Biochemist: One glutamate on a target helix takes hydrogen bonds from two of the nanobody's loops at once. The target is a bacterial STAS/SEC14 domain-containing protein, possibly just one domain of it.

Target sequence: MNTIKIKVSPLDLLQAIQQLSQPELDQFIETFLQFKAQKIAPNLSKQESELLLKINQDLPLELQHQYQILIEKRHQETLTESEYEQLLELTEQVEKYQAQRMEYLTQLAQIRQVSLTTLITQMGVKSINND

Starting nanobody: QVQLVESGGGLVQPRGSLRLSCAASGFTFSSYGMSWYRQAPGKEREMVSTIGSRRGGTNYSDSVKGRFTISRDNAKNTVYLHMNSLKPEDTAVYYCNALNYSDSPWGQGTQVTVSS

What surrounds that glutamate?

Structural biologist: That is target E95, held by binder G33 in CDR1 and S53 in CDR2. Target E85, E89 and E92 form an acidic patch nearby, and the target's tail, ending in N130 and D131, meets CDR1 and CDR3. Numbering is sequential along each chain, with no antibody scheme. Every structure and binding effect here is computed, not measured.

Biochemist: The first candidate carries G33Y, replacing the glycine whose backbone bonds to target E95. How does it fare?

Structural biologist: It is computed to be strongly unfavorable, and no reliable binding arrangement emerges. With the backbone so near the helix, there is probably no room for a ring. The starting design remains the current lead.

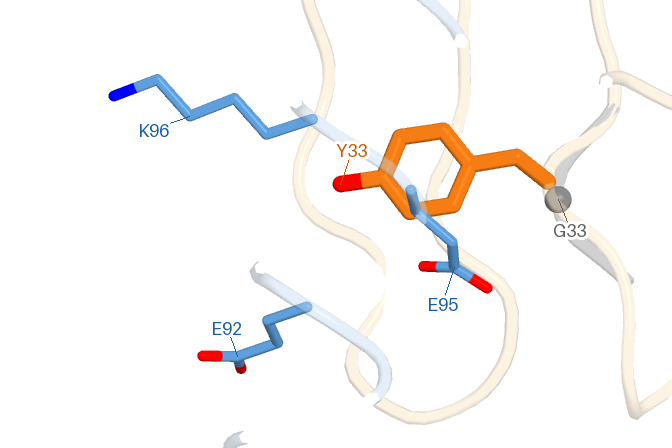
G33Y laid onto the earlier design's pose near target E92, E95 and K96, with the old residue gray, the new one orange and target residues blue. In every panel, a dashed line is a polar contact in that particular model; the discussion ignores those that don't recur across predictions.

Biochemist: Binder T50 in CDR2 only grazes target A99. What does T50S do?

Structural biologist: The change is computed to be neutral and is not kept. Serine grazes A99 too, so the threonine methyl seems to matter little, although binder W106 loses its hydrogen bond to target T117.

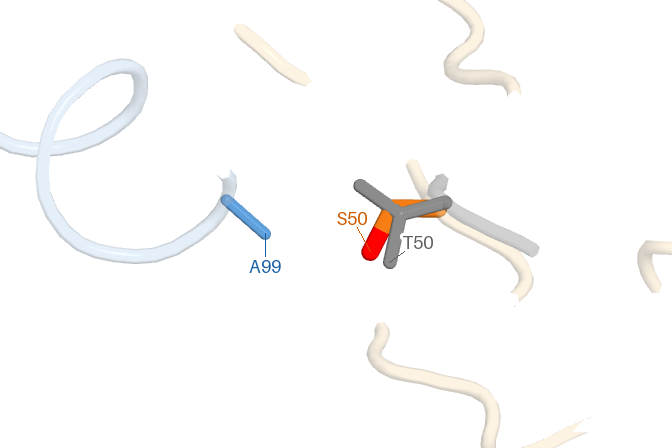
T50S beside target A99.

Biochemist: In CDR3, S102 rests against target S127 and makes a backbone hydrogen bond to it. What about S102Q?

Structural biologist: Predicted binding is about the same, so serine stays. Glutamine bonds to the backbone of S127, apparently trading one polar contact for a comparable one.

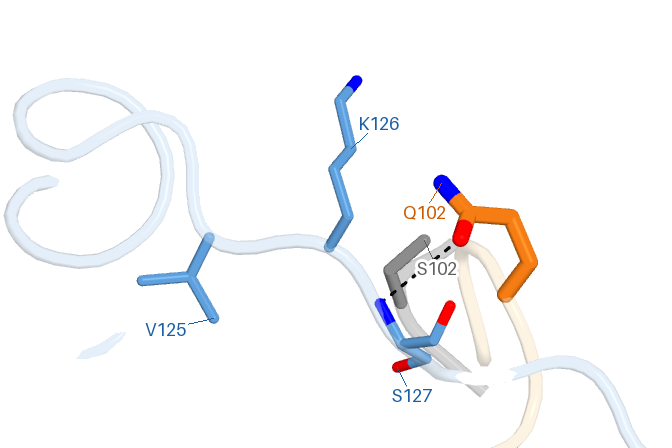
S102Q with target V125, K126 and S127.

Biochemist: Binder L99, also in CDR3, lies against target E95, Q98 and A99. How does L99P come out?

Structural biologist: Heavily unfavorable in the computation, with no dependable placement on the target. Proline shortens the nonpolar reach and constrains the backbone, and either could unsettle the loop. Leucine stays.

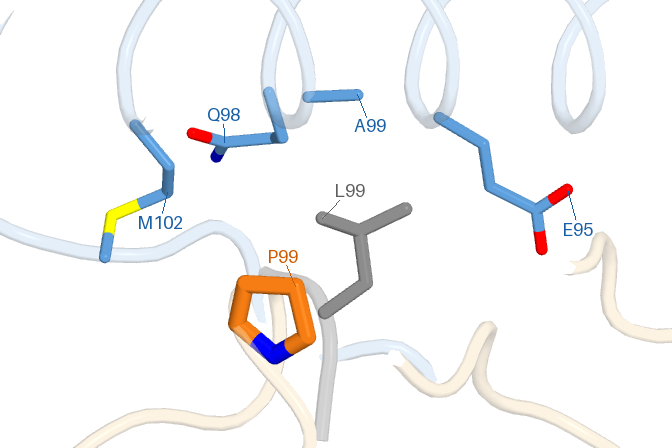
L99P laid onto the earlier design's pose, with target E95, Q98, A99 and M102.

Biochemist: S31 in CDR1 makes a backbone hydrogen bond to target N130. What happens with S31R?

Structural biologist: This candidate is computed to be favorable and becomes the current lead. Arginine keeps that bond and lies against target R74. Both are positive, but arginines can stack, and the added contact may outweigh the repulsion. The gain comes despite losses elsewhere, including binder R55's contact with target L88.

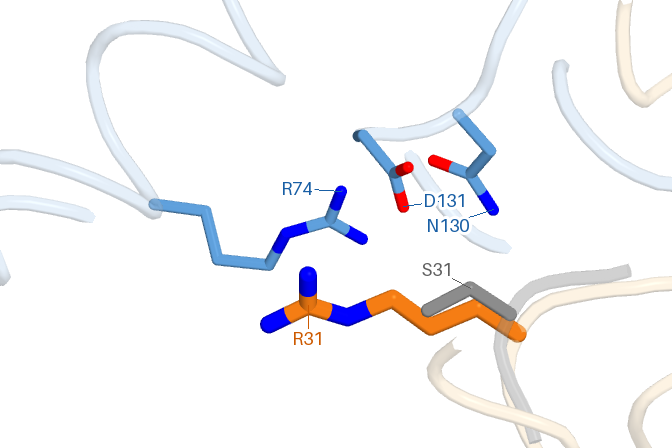
S31R with target R74, N130 and D131.

Biochemist: With R31 in place, what does G33N do at the glycine bonded to target E95?

Structural biologist: It is computed to be very unfavorable and is dropped. No trustworthy complex is predicted. Asparagine is much smaller than tyrosine, which suggests that even a modest side chain crowds this spot.

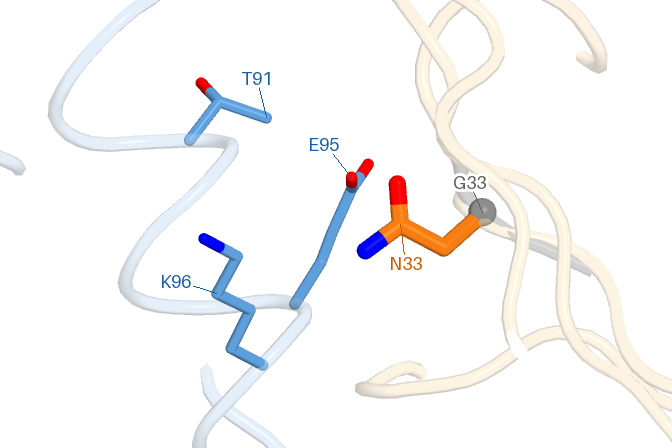
G33N laid onto the earlier design's pose, near target T91, E95 and K96.

Biochemist: In the current lead, binder S102 makes its backbone bond to target N129. And S102G?

Structural biologist: The computed effect is negligible, and the current lead stands. Glycine makes a backbone bond to target S127 instead. Such bonds need no particular side chain, which may explain the tolerance here.

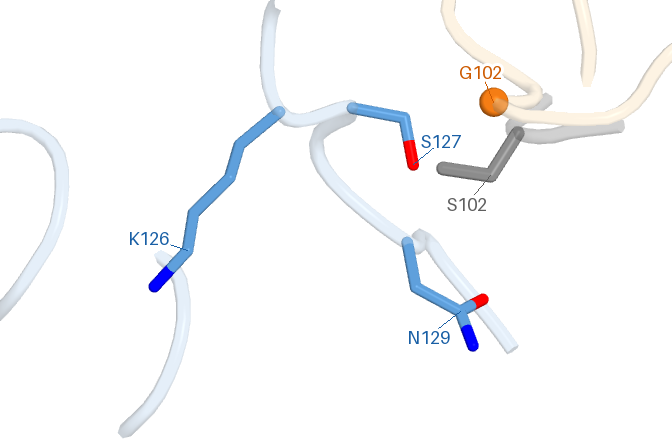
S102G with target K126, S127 and N129.

Biochemist: Y101 in CDR3 only brushes target S127, N129 and D131. What comes of Y101K?

Structural biologist: Lysine is computed to be favorable, so the current lead now carries R31 and K101. It forms a salt bridge with target D131, plausibly a better use of this position than a loosely placed ring. Binder R31 also settles against target N130, and framework residues E44 and M47 gain backbone bonds to target Q110 and T106, respectively.

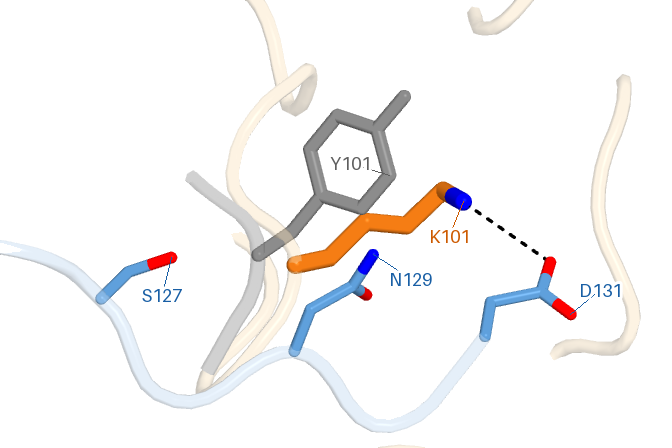
Y101K with target S127, N129 and D131.

Biochemist: Suppose that lysine, paired with target D131, becomes leucine, K101L?

Structural biologist: That is computed to be unfavorable, and lysine stays. Leucine merely skims the tail. Binder S102 gains a hydrogen bond to target N129, but this seems not to make up for the lost charge pair.

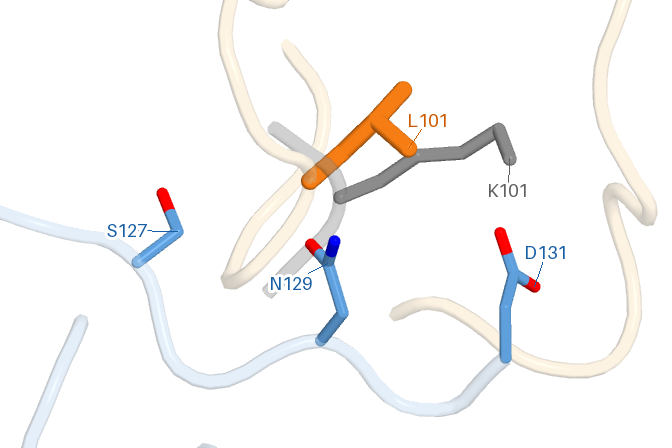
K101L with target S127, N129 and D131.

Biochemist: What does G33Y do in this newer background, where the glycine backbone still bonds to target E95?

Structural biologist: Again it is computed to be strongly unfavorable, without a credible bound arrangement. The contacts gained at binder positions 31 and 101 apparently cannot offset the likely crowding.

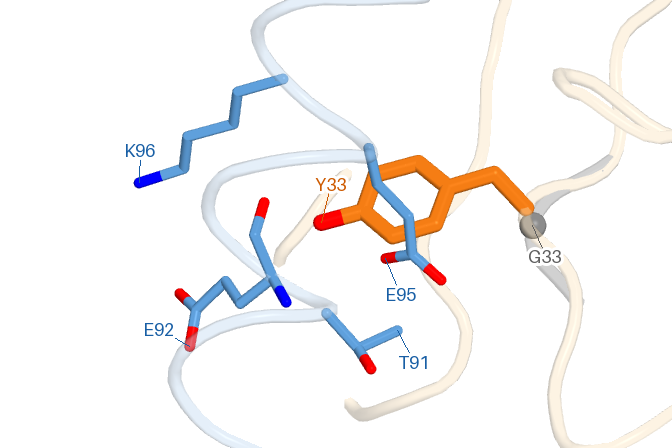
G33Y laid onto the earlier design's pose, near target T91, E92, E95 and K96.

Biochemist: Binder L99 now rests mainly on target A99. How about L99E?

Structural biologist: The computed effect is severely unfavorable, and the complex cannot be placed with confidence. Glutamate would bring negative charge into a nonpolar contact near target E95. Together with proline, it suggests a need for leucine's hydrophobic bulk.

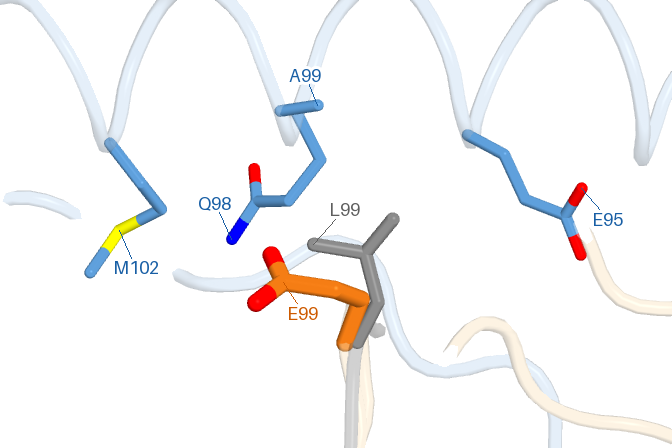
L99E laid onto the earlier design's pose, with target E95, Q98, A99 and M102.

Biochemist: Y32 in CDR1 lies against target N130 and hydrogen-bonds to D131. What does Y32H give?

Structural biologist: A candidate computed to be unfavorable. Histidine keeps both contacts, so they do not explain the result. Binder R31 no longer nestles against target N130, nor binder N100 against target Q98, so perhaps the smaller ring supports its neighbors less well.

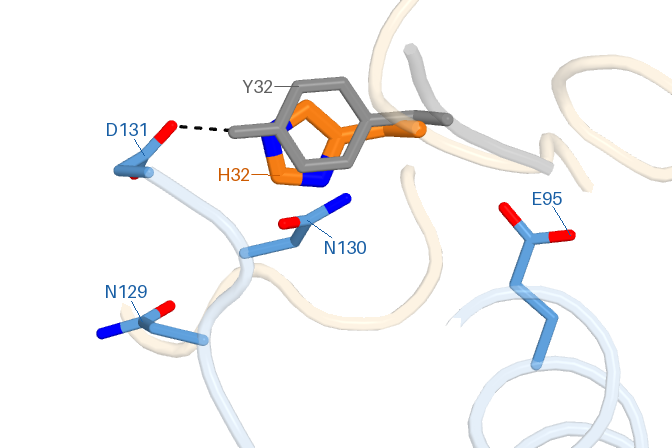
Y32H with target E95, N129, N130 and D131.

Biochemist: Back at the lysine bridging to target D131, what about K101H?

Structural biologist: Histidine is computed to be unfavorable there. It makes only glancing contact with the tail, and binder N100 loses its backbone bond to target N130. Histidine is mostly uncharged at neutral pH, so, like tyrosine and leucine, it probably lacks the charge that suits D131.

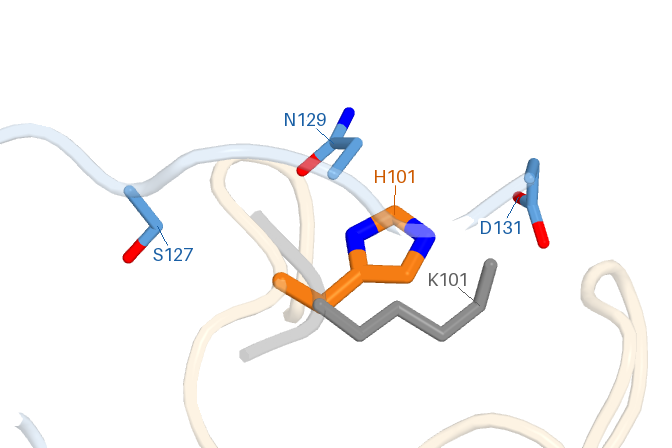
K101H with target S127, N129 and D131.

Biochemist: Binder R31 lies against target R74 and N130. What if R31S restores the original serine?

Structural biologist: The reversal is computed to be unfavorable. The backbone bond to N130 survives, but the packing goes, as does binder Y32's hydrogen bond to target D131. Arginine thus appears to contribute with K101 present too.

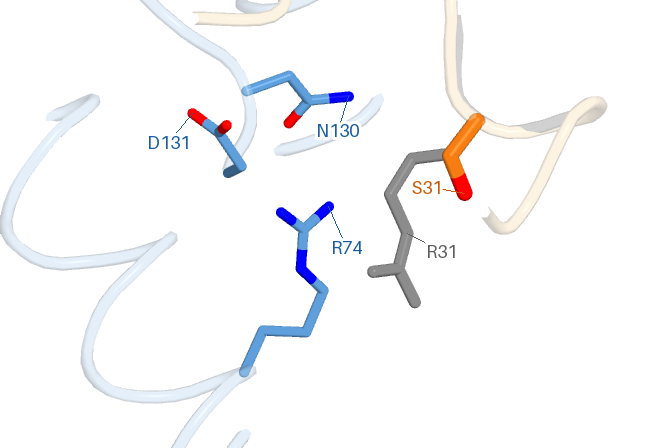
R31S with target R74, N130 and D131.

Biochemist: And Y32M, at the tyrosine touching target N130 and D131?

Structural biologist: It is computed to be unfavorable by a large margin. Methionine still touches N130 but loses the hydrogen bond to D131, which instead gains one from binder T28. A flexible chain may substitute poorly for a rigid ring with a polar tip.

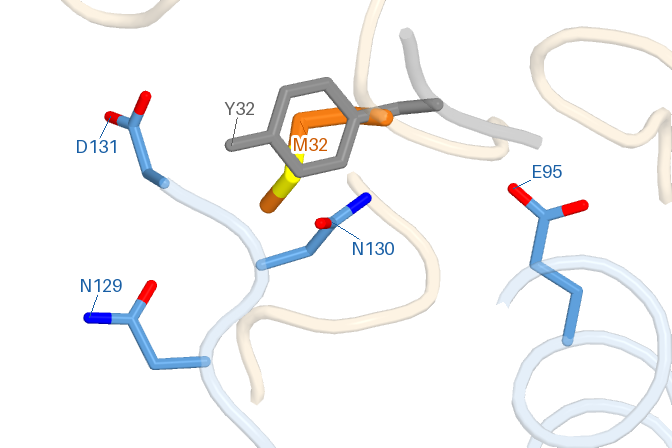
Y32M with target E95, N129, N130 and D131.

Biochemist: R31V puts a branched side chain where arginine meets target R74 and N130. What follows?

Structural biologist: Valine is computed to be unfavorable, so arginine stays. Like serine, it keeps only the backbone bond to N130, and is presumably too short to lie along R74.

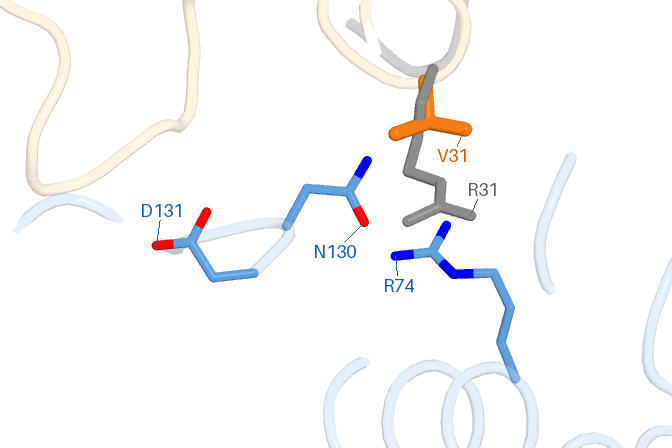
R31V with target R74, N130 and D131.

Biochemist: Y32T swaps one hydroxyl-bearing residue for another at the contact with target N130 and D131. How does it compare?

Structural biologist: Against the current lead, it is computed to be unfavorable. Threonine loses both contacts and just brushes target E95, probably for lack of reach. Tyrosine outdoes all three replacements, though the contacts do not explain why methionine fares worst.

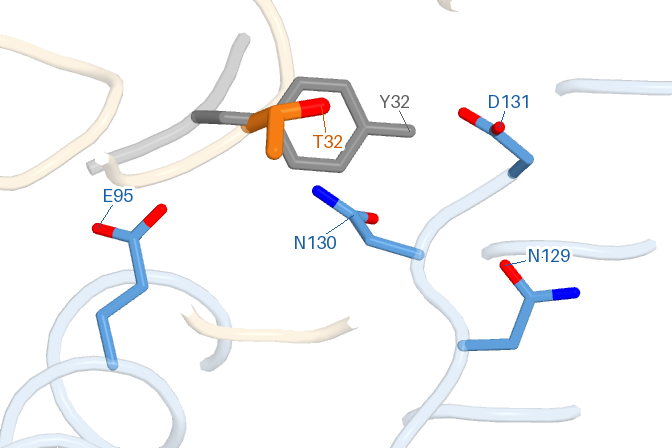
Y32T with target E95, N129, N130 and D131.

Biochemist: G52 in CDR2 has only a faint contact with target E95. What does G52Y do?

Structural biologist: This change is computed to be favorable and joins the current lead. The ring lies across target E95, K96 and A99, likely covering helix surface that glycine leaves open. Binder M47 gains contact with target A99 while losing its backbone bond to T106, and binder W106 settles against target L116.

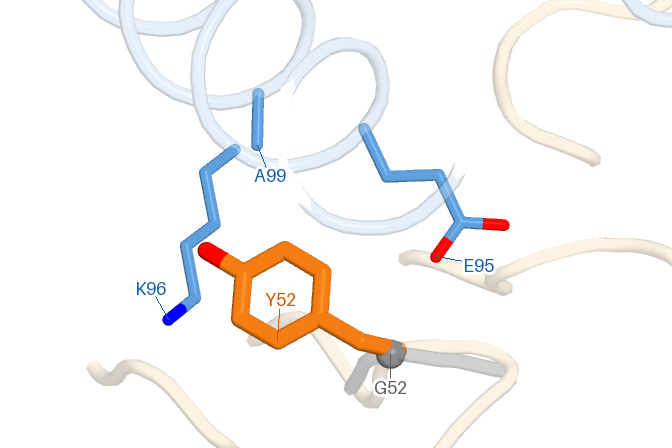
G52Y with target E95, K96 and A99.

Biochemist: Which design comes out best overall?

Structural biologist: The one carrying S31R, G52Y and Y101K. Its predicted binding is far better than that of the starting design, and its interface is modelled with confidence.

Final nanobody: QVQLVESGGGLVQPRGSLRLSCAASGFTFSRYGMSWYRQAPGKEREMVSTIYSRRGGTNYSDSVKGRFTISRDNAKNTVYLHMNSLKPEDTAVYYCNALNKSDSPWGQGTQVTVSS

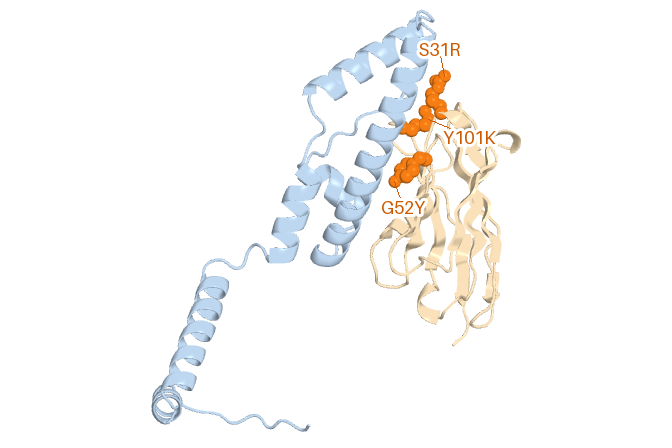
The final complex, with the target pale blue, the binder pale orange and the side chains from S31R, G52Y and Y101K as orange spheres.

Biochemist: So what does this target want from a binder?

Structural biologist: Along the helix around target E95, the predictions favor glycine at binder position 33, hydrophobic leucine at 99 and tyrosine at 52. The same glycine-to-tyrosine change has opposite outcomes at 33 and 52, so the room available probably decides where bulk helps.

Toward the target's tail, they favor a long arginine at binder position 31 reaching target R74, tyrosine at 32 against N130 and D131, and a positive lysine at 101 paired with D131. In the model, binder R54 and R55 also pair with the acidic patch, S53 bonds to target E95, and framework Y37, E44, M47 and W106 extend the interface, though no candidate tests those positions.

The predictions disfavor adding a side chain at binder position 33, proline or negative charge at 99, short residues at 31, uncharged ones at 101, and histidine, methionine or threonine at 32. The changes tried at 50 and 102 make little computed difference.